Antibody substitutions against 3-isopropylmalate dehydratase

Target, 3-isopropylmalate dehydratase from Cupriavidus: MLVSACSTTPIPASKAAPAPSERLSGLQTPPPGEFATLVVTRDEGFYGSACDAVLSVDGKEVGRLKSGEVARFYAKPGPIILGAQTSAMCLGGLKEREVRLTPASTVRYRISIDSSGGLDLSPTAF

Starting antibody Fv, with heavy chain (HC) and light chain (LC) each numbered sequentially: VH: QVQLQESGPGLVKPSQTLSLTCSFSGFSLSTSSTAVGWIRQPSGKGLEWLAHINSNDQKAYNPSLKSRLTISKDTSKNQVSLKITSVTAADTAVYFCAHLYLLGAIFDYWGQGTLVTVSS VL: DIQMTQSTSSLSASVGDRVTITCRASQSINKHLNWYQQKPGKAVKLLIYYASNLQSGVPSRFSGSGSGTDYTLTISSLQQEDFATYFCQQFSSDGITFGQGTKLEIK

In silico complex, binder last:
């Protein structure tokens, strides 16, 4: 029985399509020394799927994800502010999370959109 | 019952600023997931989306017209306004305002439209 | 931007006919497509949203279907009040665009 979801559905990074490089504008080159990897997936589903999810780190855009995509970002260890919002046409509000990046770690976040257009950015085990 | 009504000048001279007001009732702009927008239709032609604005004062503009458009709202009056600067004959059209759900850009209620003619 | 093409600008039909109106997107739009009805002197009316969902208050003779780039609006048994112009509309990060319309005329 298929039930219409009130939000989008998480997707494991291994099943998600890589975001193409033309939509990745930052943090694509590992910094010197030990670094952290930030993996961001965007949920599958219909809600908000016409709109890009715009990702930022410390207020600067680093990439754009479509539904079911994944991107990887390489950053120096330490705290960052990870942000996400839908593109301007879709009028989504910015959501931000403080993320602590430890050396040689991988940190995973997901973007979800609910039936009212609400965007969320949350940690994920996927 | 949802109602929207456009008001405008009817006739505008070239190079002037066209100002339009949408007055609505039966709903309010209280959630960020809905908006009021403007669509125009030149005589015998198709529909062209212009702009929309939500409860949080977030705005989207048709990129081909963005430099000439300003959308604003007055929540206390249930009004949304549009200005188009530097008008030409190409701006002659029927102008509609409409309520929309942003997620699907679903224009579910429309006004009757108001004709604006740009003529010297 | 994404262009929407309604290849038939005018279509003649009789009451009782089954009518299909088509709309093609210049790239895949994943069912982010709505259908509208416009009659002279009347407010534009939403018929179908997300390609196939019937708007409340719209008669069940209207239906929508399609995926990818190709979408259709079907009127299963045409009524006198259905003579109007029909527009499709897409929505994407690039903006909102409408088809140029298909005028449905009485034969």
């Amino acid at each position: 029985m298929l039930v219409s979801a009130c939000s989008t559905t998480p997707i494991p990074a291994s099943k998600a399509a890589p975001a193409p490089s033309e939509r990745l504008s930052g943090l694509q080159t590992p910094p010197p020394g030990e670094f952290a990897t930030l993996v961001v997936t965007r949920d599958e589903g219909f809600y908000g799927s016409a709109c890009d999810a715009v990702l930022s780190v410390d207020g600067k855009e680093v990439g754009r994800l479509k539904s079911g995509e994944v991107a990887r970002f390489y950053a120096k260890p330490g705290p960052i502010i990870l942000g996400a919002q839908t593109s301007a046409m879709c009028l989504g509000g910015l959501k931000e999370r403080e993320v602590r990046l430890t050396p040689a770690s991988t940190v995973r976040y997901r973007i979800s959109i609910d039936s009212s257009g609400g965007l969320d950015l949350s940690p994920t085990a996927f | 019952q949802v109602q929207l009504q456009e008001s405008g000048p009817g006739l505008v001279k070239p190079s002037q600023t066209l100002s339009l007001t949408c007055s609505f009732s039966g709903f309010s702009l209280s959630t960020s997931s809905t908006a009021v927008g403007w669509i125009r239709q030149p005589s015998g032609k198709g529909l062209e989306w212009l702009a929309h604005i939500n409860s949080n004062d977030q705005k989207a503009y048709n990129p081909s017209l963005k430099s000439r458009l300003t959308i604003s709202k007055d929540t206390s009056k249930n009004q949304v306004s549009l200005k188009i600067t530097s008008v030409t004959a190409a701006d002659t059209a029927v102008y509609f305002c409409a309520h929309l759900y942003l997620l699907g850009a679903i224009f579910d209620y429309w006004g009757q439209g108001t004709l604006v003619t740009v003529s010297s | 931007d994404i262009q929407m093409t309604q290849s038939t600008s005018s279509l003649s039909a009789s009451v009782g006919d089954r009518v299909t109106i088509t709309c093609r997107a210049s790239q895949s739009i994943n069912k982010h497509l709505n259908w509208y009805q416009q009659k002279p002197g009347k407010a534009v009316k939403l018929l179908i949203y997300y390609a196939s969902n019937l708007q409340s208050g719209v008669p069940s003779r209207f239906s929508g279907s399609g995926s990818g780039t190709d979408y259709t609006l079907t009127i299963s048994s045409l009524q006198q009040e259905d003579f109007a112009t029909y527009f499709c509309q897409q929505f994407s990060s690039d903006g909102i665009t409408f088809g140029q319309g298909t005028k449905l005329e009485i034969k």

The structures and changes in binding described here are all computed predictions, not measurements.

Round 1. Problem: HC L103 in CDR-H3 rests against target Y47, G48, S115 and G117, while LC S92 in CDR-L3 grazes target A50 and M89. What do HC L103S/LC S92N do together? Solution: The pair is predicted to weaken binding, and the starting design stays. No reliable bound structure emerges, so the effects of the two substitutions cannot be separated.

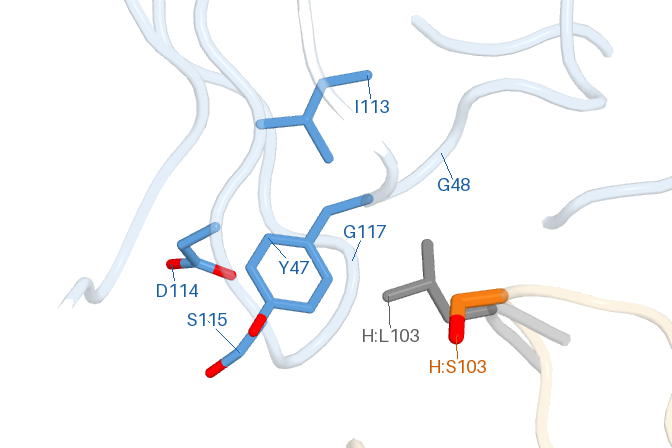
HC L103S beside target Y47, G48, S115 and G117, with the old side chain gray, the new one orange and target residues blue. Here and below, any dashes link polar atoms that lie close in one sampled model; the text follows the consensus of the predictions, so the two can differ.

Round 2. Problem: HC H52 in CDR-H2 hydrogen-bonds to the backbone of target M89 and lies against target L91. How does HC H52F fare? Solution: It comes out behind in the prediction and is dropped. Its placement on the target is uncertain, but phenylalanine has no ring nitrogens, so the lost hydrogen bond is a likely cost.

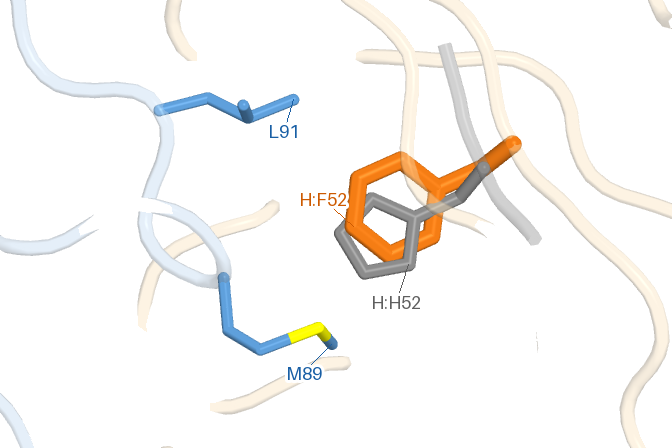
HC H52F with target M89 and L91.

Round 3. Problem: LC S92 makes only faint contact with target A50 and M89. What follows from LC S92K? Solution: The predicted effect is strongly negative, and serine stays. The antibody cannot be placed with confidence. A long, charged side chain may not fit where this loop approaches the target.

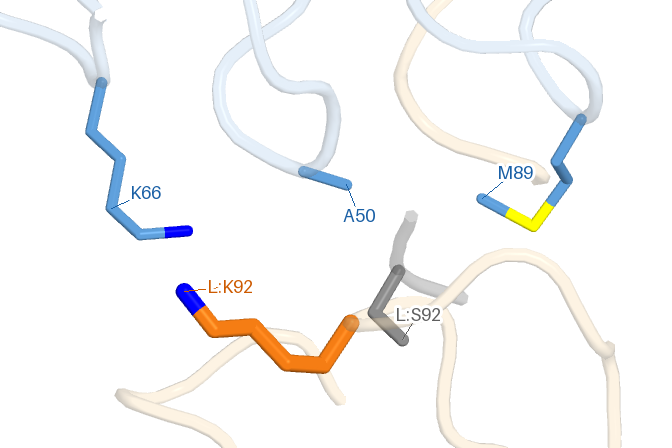
LC S92K with target A50, K66 and M89.

Round 4. Problem: LC G95 in CDR-L3 just brushes target M89. What does LC G95E do? Solution: It is predicted to weaken binding greatly and is discarded, with no dependable complex to inspect. Glycine takes little room and allows unusual backbone angles, and the loop may need either property.

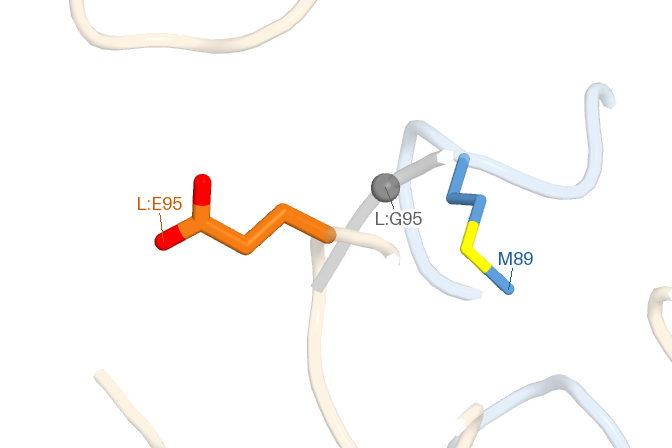
LC G95E with target M89.

Round 5. Problem: HC Q58 in CDR-H2 contacts target L91 and hydrogen-bonds to the backbone of target G92, while LC Y50 in CDR-L2 meets target F46. What comes of HC Q58M/LC Y50I? Solution: The predicted effect is about neutral, and neither is kept. Methionine lies against target L91 and G92, isoleucine still meets target F46, and HC N54 gains a hydrogen bond to the target L91 backbone. That bond may offset the one glutamine made.

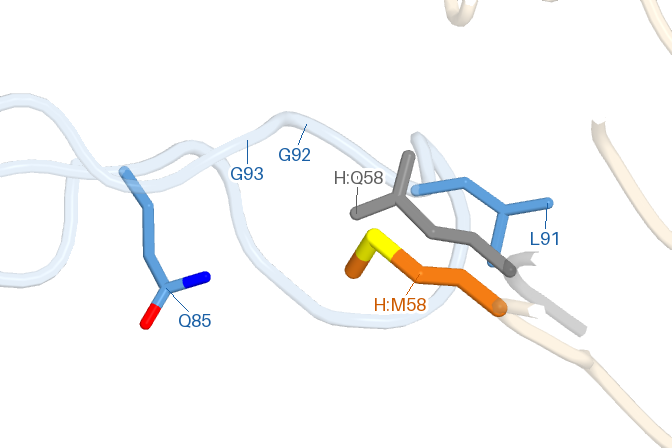
HC Q58M with target Q85, L91, G92 and G93.

Round 6. Problem: HC G104 in CDR-H3 has no lasting contact with the target. How does HC G104M fare? Solution: It is predicted to strengthen binding and becomes the best design so far. Methionine reaches target F46, and HC L103 gains a hydrogen bond between its backbone and that of target G48. LC H32 leaves target F46 and moves its hydrogen bond from the side chain of target S49 to its backbone, while LC S93 loses its backbone pairing with target A50. The benefit plausibly comes from covering an aromatic patch with a flexible nonpolar side chain and seating the loop more snugly.

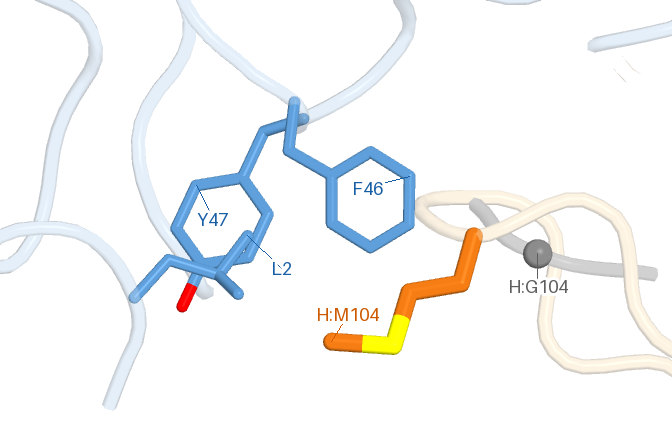
HC G104M with target L2, F46 and Y47.

Round 7. Problem: In CDR-H3, HC Y101 grazes target S115, and HC M104 now contacts target F46. What do HC Y101F/M104G do? Solution: The pair comes out behind in the prediction, so the round 6 design stays. Neither new residue holds a contact. HC L103 loses its bond to target G48 and its contact with target S115, although the earlier LC H32 and LC S93 bonds return. Undoing round 6 probably explains the setback, and the share due to HC Y101F is unknown.

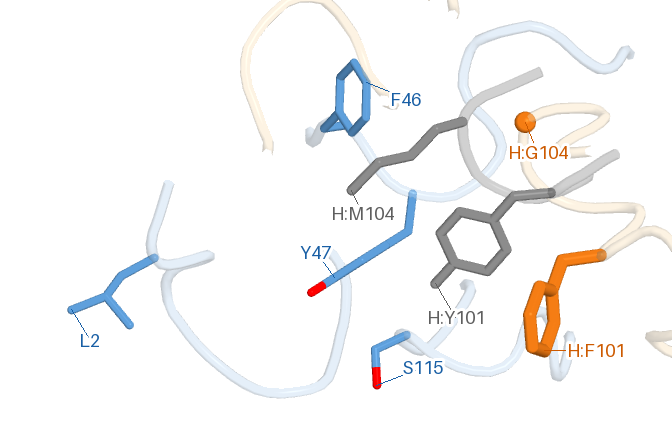
HC Y101F/M104G with target L2, F46, Y47 and S115.

Round 8. Problem: HC S32 in CDR-H1 lightly touches target S116. What is the effect of HC S32N? Solution: Predicted binding is essentially unchanged, and serine stays. Asparagine only skims target L91 and G93, apparently trading one marginal contact for others.

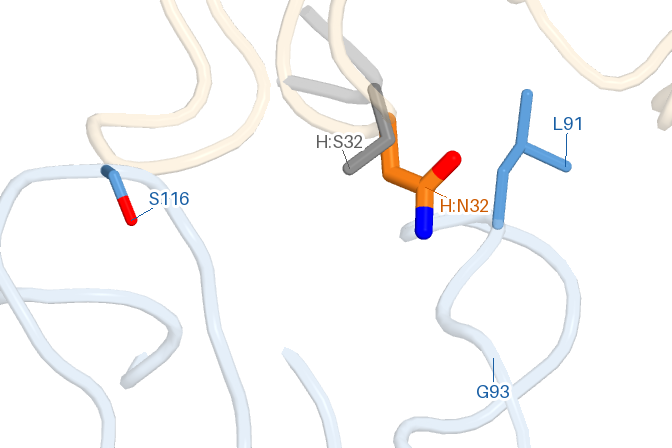
HC S32N with target L91, G93 and S116.

Round 9. Problem: What if HC S32G removes that same side chain from beside target S116? Solution: It comes out level in the prediction and is not adopted. Glycine makes no consistent contact, which suggests that this position contributes little.

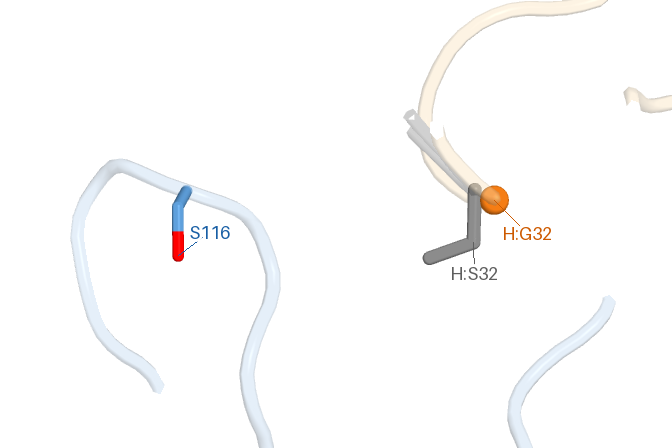
HC S32G with target S116.

Round 10. Problem: In the best design so far, HC Q58 rests on target L91. How does HC Q58Y fare? Solution: The predicted effect is neutral, so glutamine remains. Tyrosine spreads over target L91, G92 and G93, and HC H52 gains packing against target M89. As with methionine in round 5, covering more of this glycine-containing loop seems to add little.

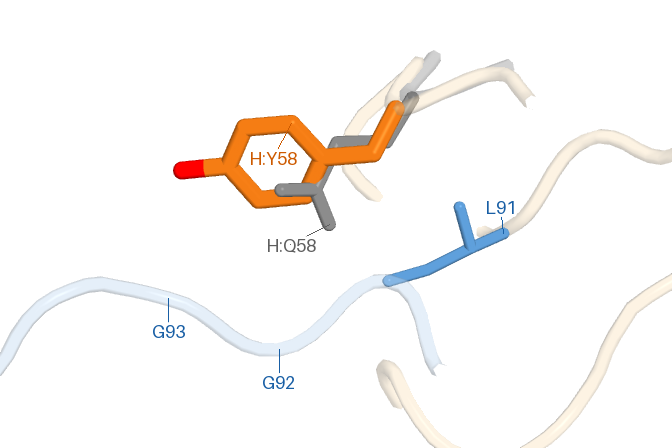
HC Q58Y with target L91, G92 and G93.

Round 11. Problem: HC N54 in CDR-H2 contacts target L91 and hydrogen-bonds to its backbone, while LC G95 brushes target M89. What comes of HC N54Y/LC G95W? Solution: The pair comes out far behind in the prediction and is dropped. No trustworthy complex is obtained. Replacing the glycine may be costly, as in round 4, but tyrosine could also break the asparagine's bond, so neither can be singled out.

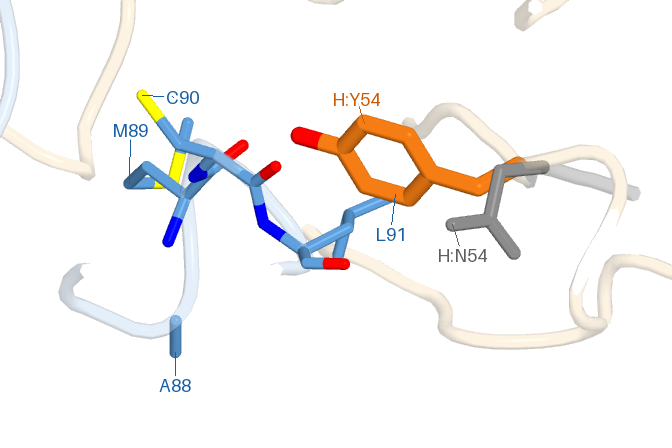
HC N54Y, laid onto the earlier design's pose, with target A88, M89, C90 and L91.

Round 12. Problem: LC S93 in CDR-L3 hydrogen-bonds to target S87 and the backbone of target D52. What does LC S93T do? Solution: Binding is predicted to stay about the same, and the substitution is not kept. Threonine makes both bonds, presumably because it retains the hydroxyl group.

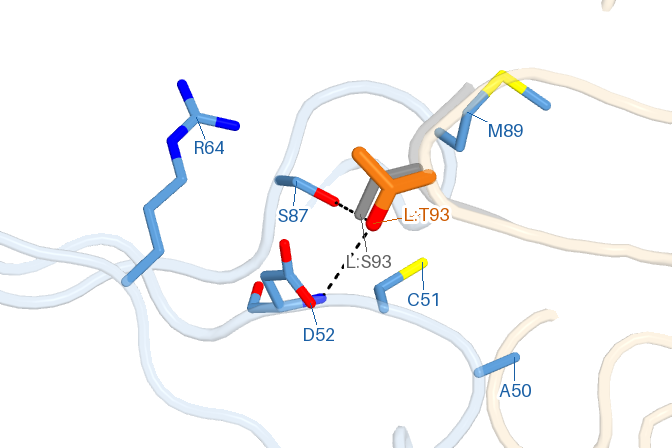
LC S93T with target A50, D52, R64 and S87.

Round 13. Problem: LC S92 sits at the edge of contact with target A50 and M89. How does LC S92I fare? Solution: It is predicted to weaken binding sharply, and serine stays. The bound arrangement is again uncertain. Since charged lysine and nonpolar isoleucine both do badly, limited room or a role for serine in shaping the loop is a likelier reason than charge alone.

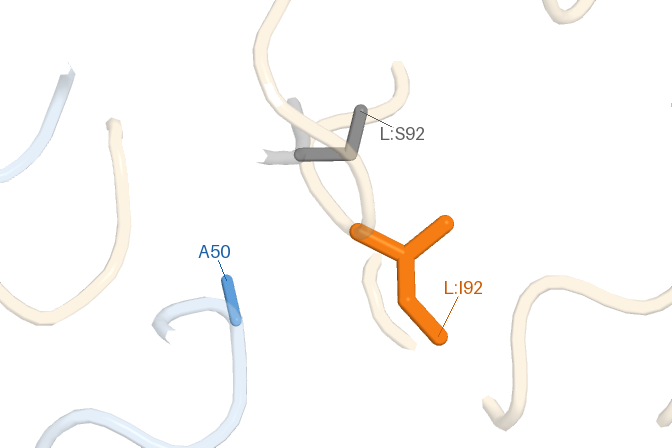
LC S92I with target A50.

Round 14. Problem: HC L102 in CDR-H3 nestles against target C90 and L91. What follows from HC L102D? Solution: The predicted effect is negative, so leucine is retained. Aspartate only grazes target Y47, L91 and G117, and the antibody shifts. HC H52 loses its bond to target M89, HC L103 leaves target Y47 and G48 for T86 and C90, and HC P63 meets target M89. A carboxylate probably cannot shed its water cheaply against this nonpolar patch.

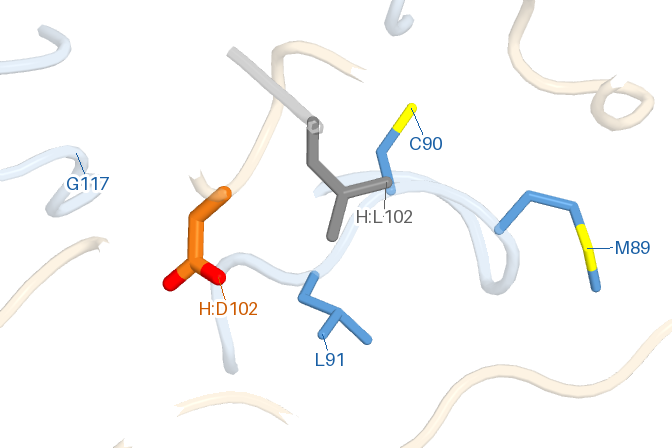
HC L102D with target M89, C90, L91 and G117.

Round 15. Problem: LC S93 still bonds to target S87 and the target D52 backbone. What is the effect of LC S93D? Solution: It comes out ahead in the prediction and joins HC G104M in the best design so far. Aspartate keeps the bond to target S87, but loses the one to target D52 and sits near that residue's negative charge. HC H52 gains packing against target M89, while HC M104 loses target F46. Like charges ordinarily repel, and these contacts do not explain the gain.

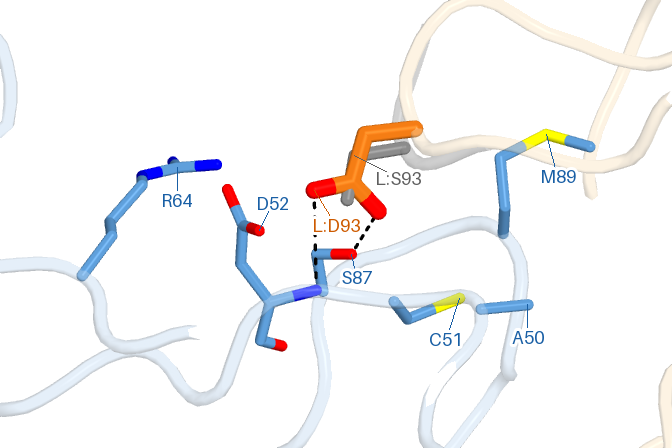
LC S93D with target A50, D52, R64 and S87.

Round 16. Problem: HC L102 contacts target C90 and L91. What does HC L102V do? Solution: The prediction is about level, and leucine stays. Valine reaches only target C90, and HC Y101 gains a hydrogen bond to the backbone of target S115. Taken with round 14, this suggests that nonpolar character matters more here than length.

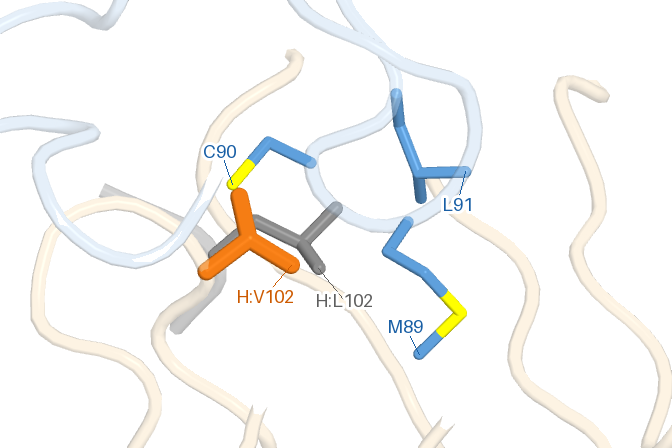
HC L102V with target M89, C90 and L91.

Round 17. Problem: HC L103 lies against target Y47, S115 and G117 and shares a backbone hydrogen bond with target G48, while LC N53 in CDR-L2 skims target F46. What comes of HC L103A/LC N53Y? Solution: The predicted effect is positive, and both are kept. Alanine gives up leucine's packing but preserves the backbone bond, and tyrosine settles against target F46. HC S33 gains contact and a backbone hydrogen bond with target S116, and HC Y101 bonds to the target S115 backbone. The smaller side chain may let that target loop approach while tyrosine adds aromatic contact, but neither substitution is tested alone.

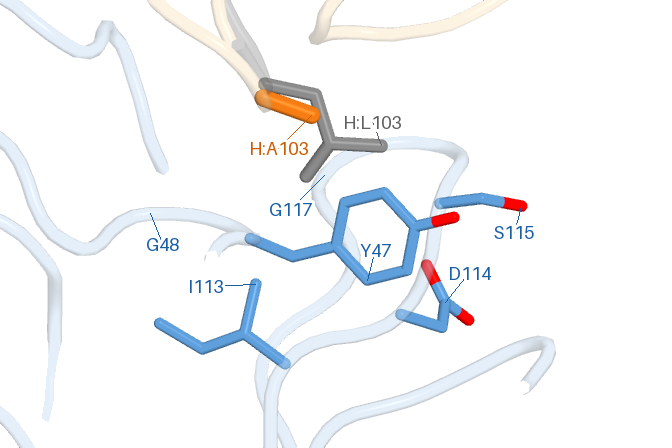
HC L103A with target Y47, G48, S115 and G117.

The best design overall is that of round 17, carrying HC L103A/G104M and LC N53Y/S93D. It comes out far ahead of the start in the prediction, and its interface is modelled with moderate confidence.

Final design: VH: QVQLQESGPGLVKPSQTLSLTCSFSGFSLSTSSTAVGWIRQPSGKGLEWLAHINSNDQKAYNPSLKSRLTISKDTSKNQVSLKITSVTAADTAVYFCAHLYLAMAIFDYWGQGTLVTVSS VL: DIQMTQSTSSLSASVGDRVTITCRASQSINKHLNWYQQKPGKAVKLLIYYASYLQSGVPSRFSGSGSGTDYTLTISSLQQEDFATYFCQQFSDDGITFGQGTKLEIK

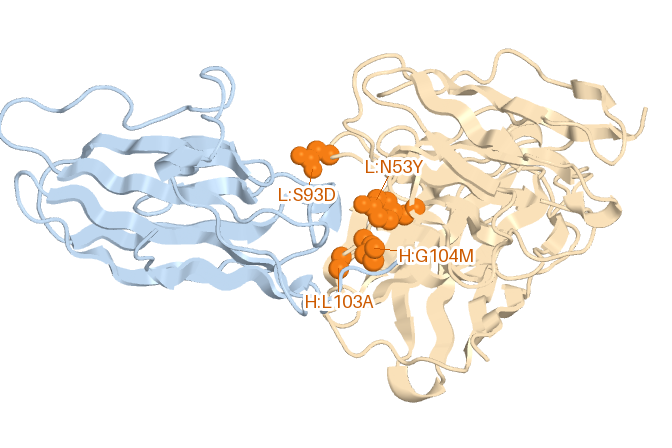
The whole final complex, with the target pale blue, the antibody pale orange and side chains that differ from the start as orange spheres.

The predictions favor a binder that covers two nonpolar patches and hydrogen-bonds to the nearby target backbone. Target M89, C90 and L91 are enclosed by HC W49, H52, N54, Q58 and L102, together with LC F91 and I96. Here the preference is for a hydrogen-bonding histidine at HC 52 and a nonpolar leucine or valine at HC 102. At the second patch, LC Y50 and Y53 meet target F46, while the long, nonpolar HC M104 ends up against target L2 and Y47.

Around these patches, HC A103, Y101 and S33 and LC H32 bond to the backbones of target G48, S115, S116 and S49, respectively. A small residue at HC 103 and an aromatic one at LC 53 are favored as a pair. At LC 93, every side chain tried bonds to target S87, and aspartate does best.

The predictions disfavor larger side chains at LC S92, the replacements tried at LC G95, a negative charge at HC 102, phenylalanine at HC 52 and glycine at HC 104. The substitutions at HC 32 and HC 58 make little difference. Faint contact alone does not mark a position as free to change: HC S32 tolerates substitution, whereas the predictions favor leaving LC S92 and G95 as they are.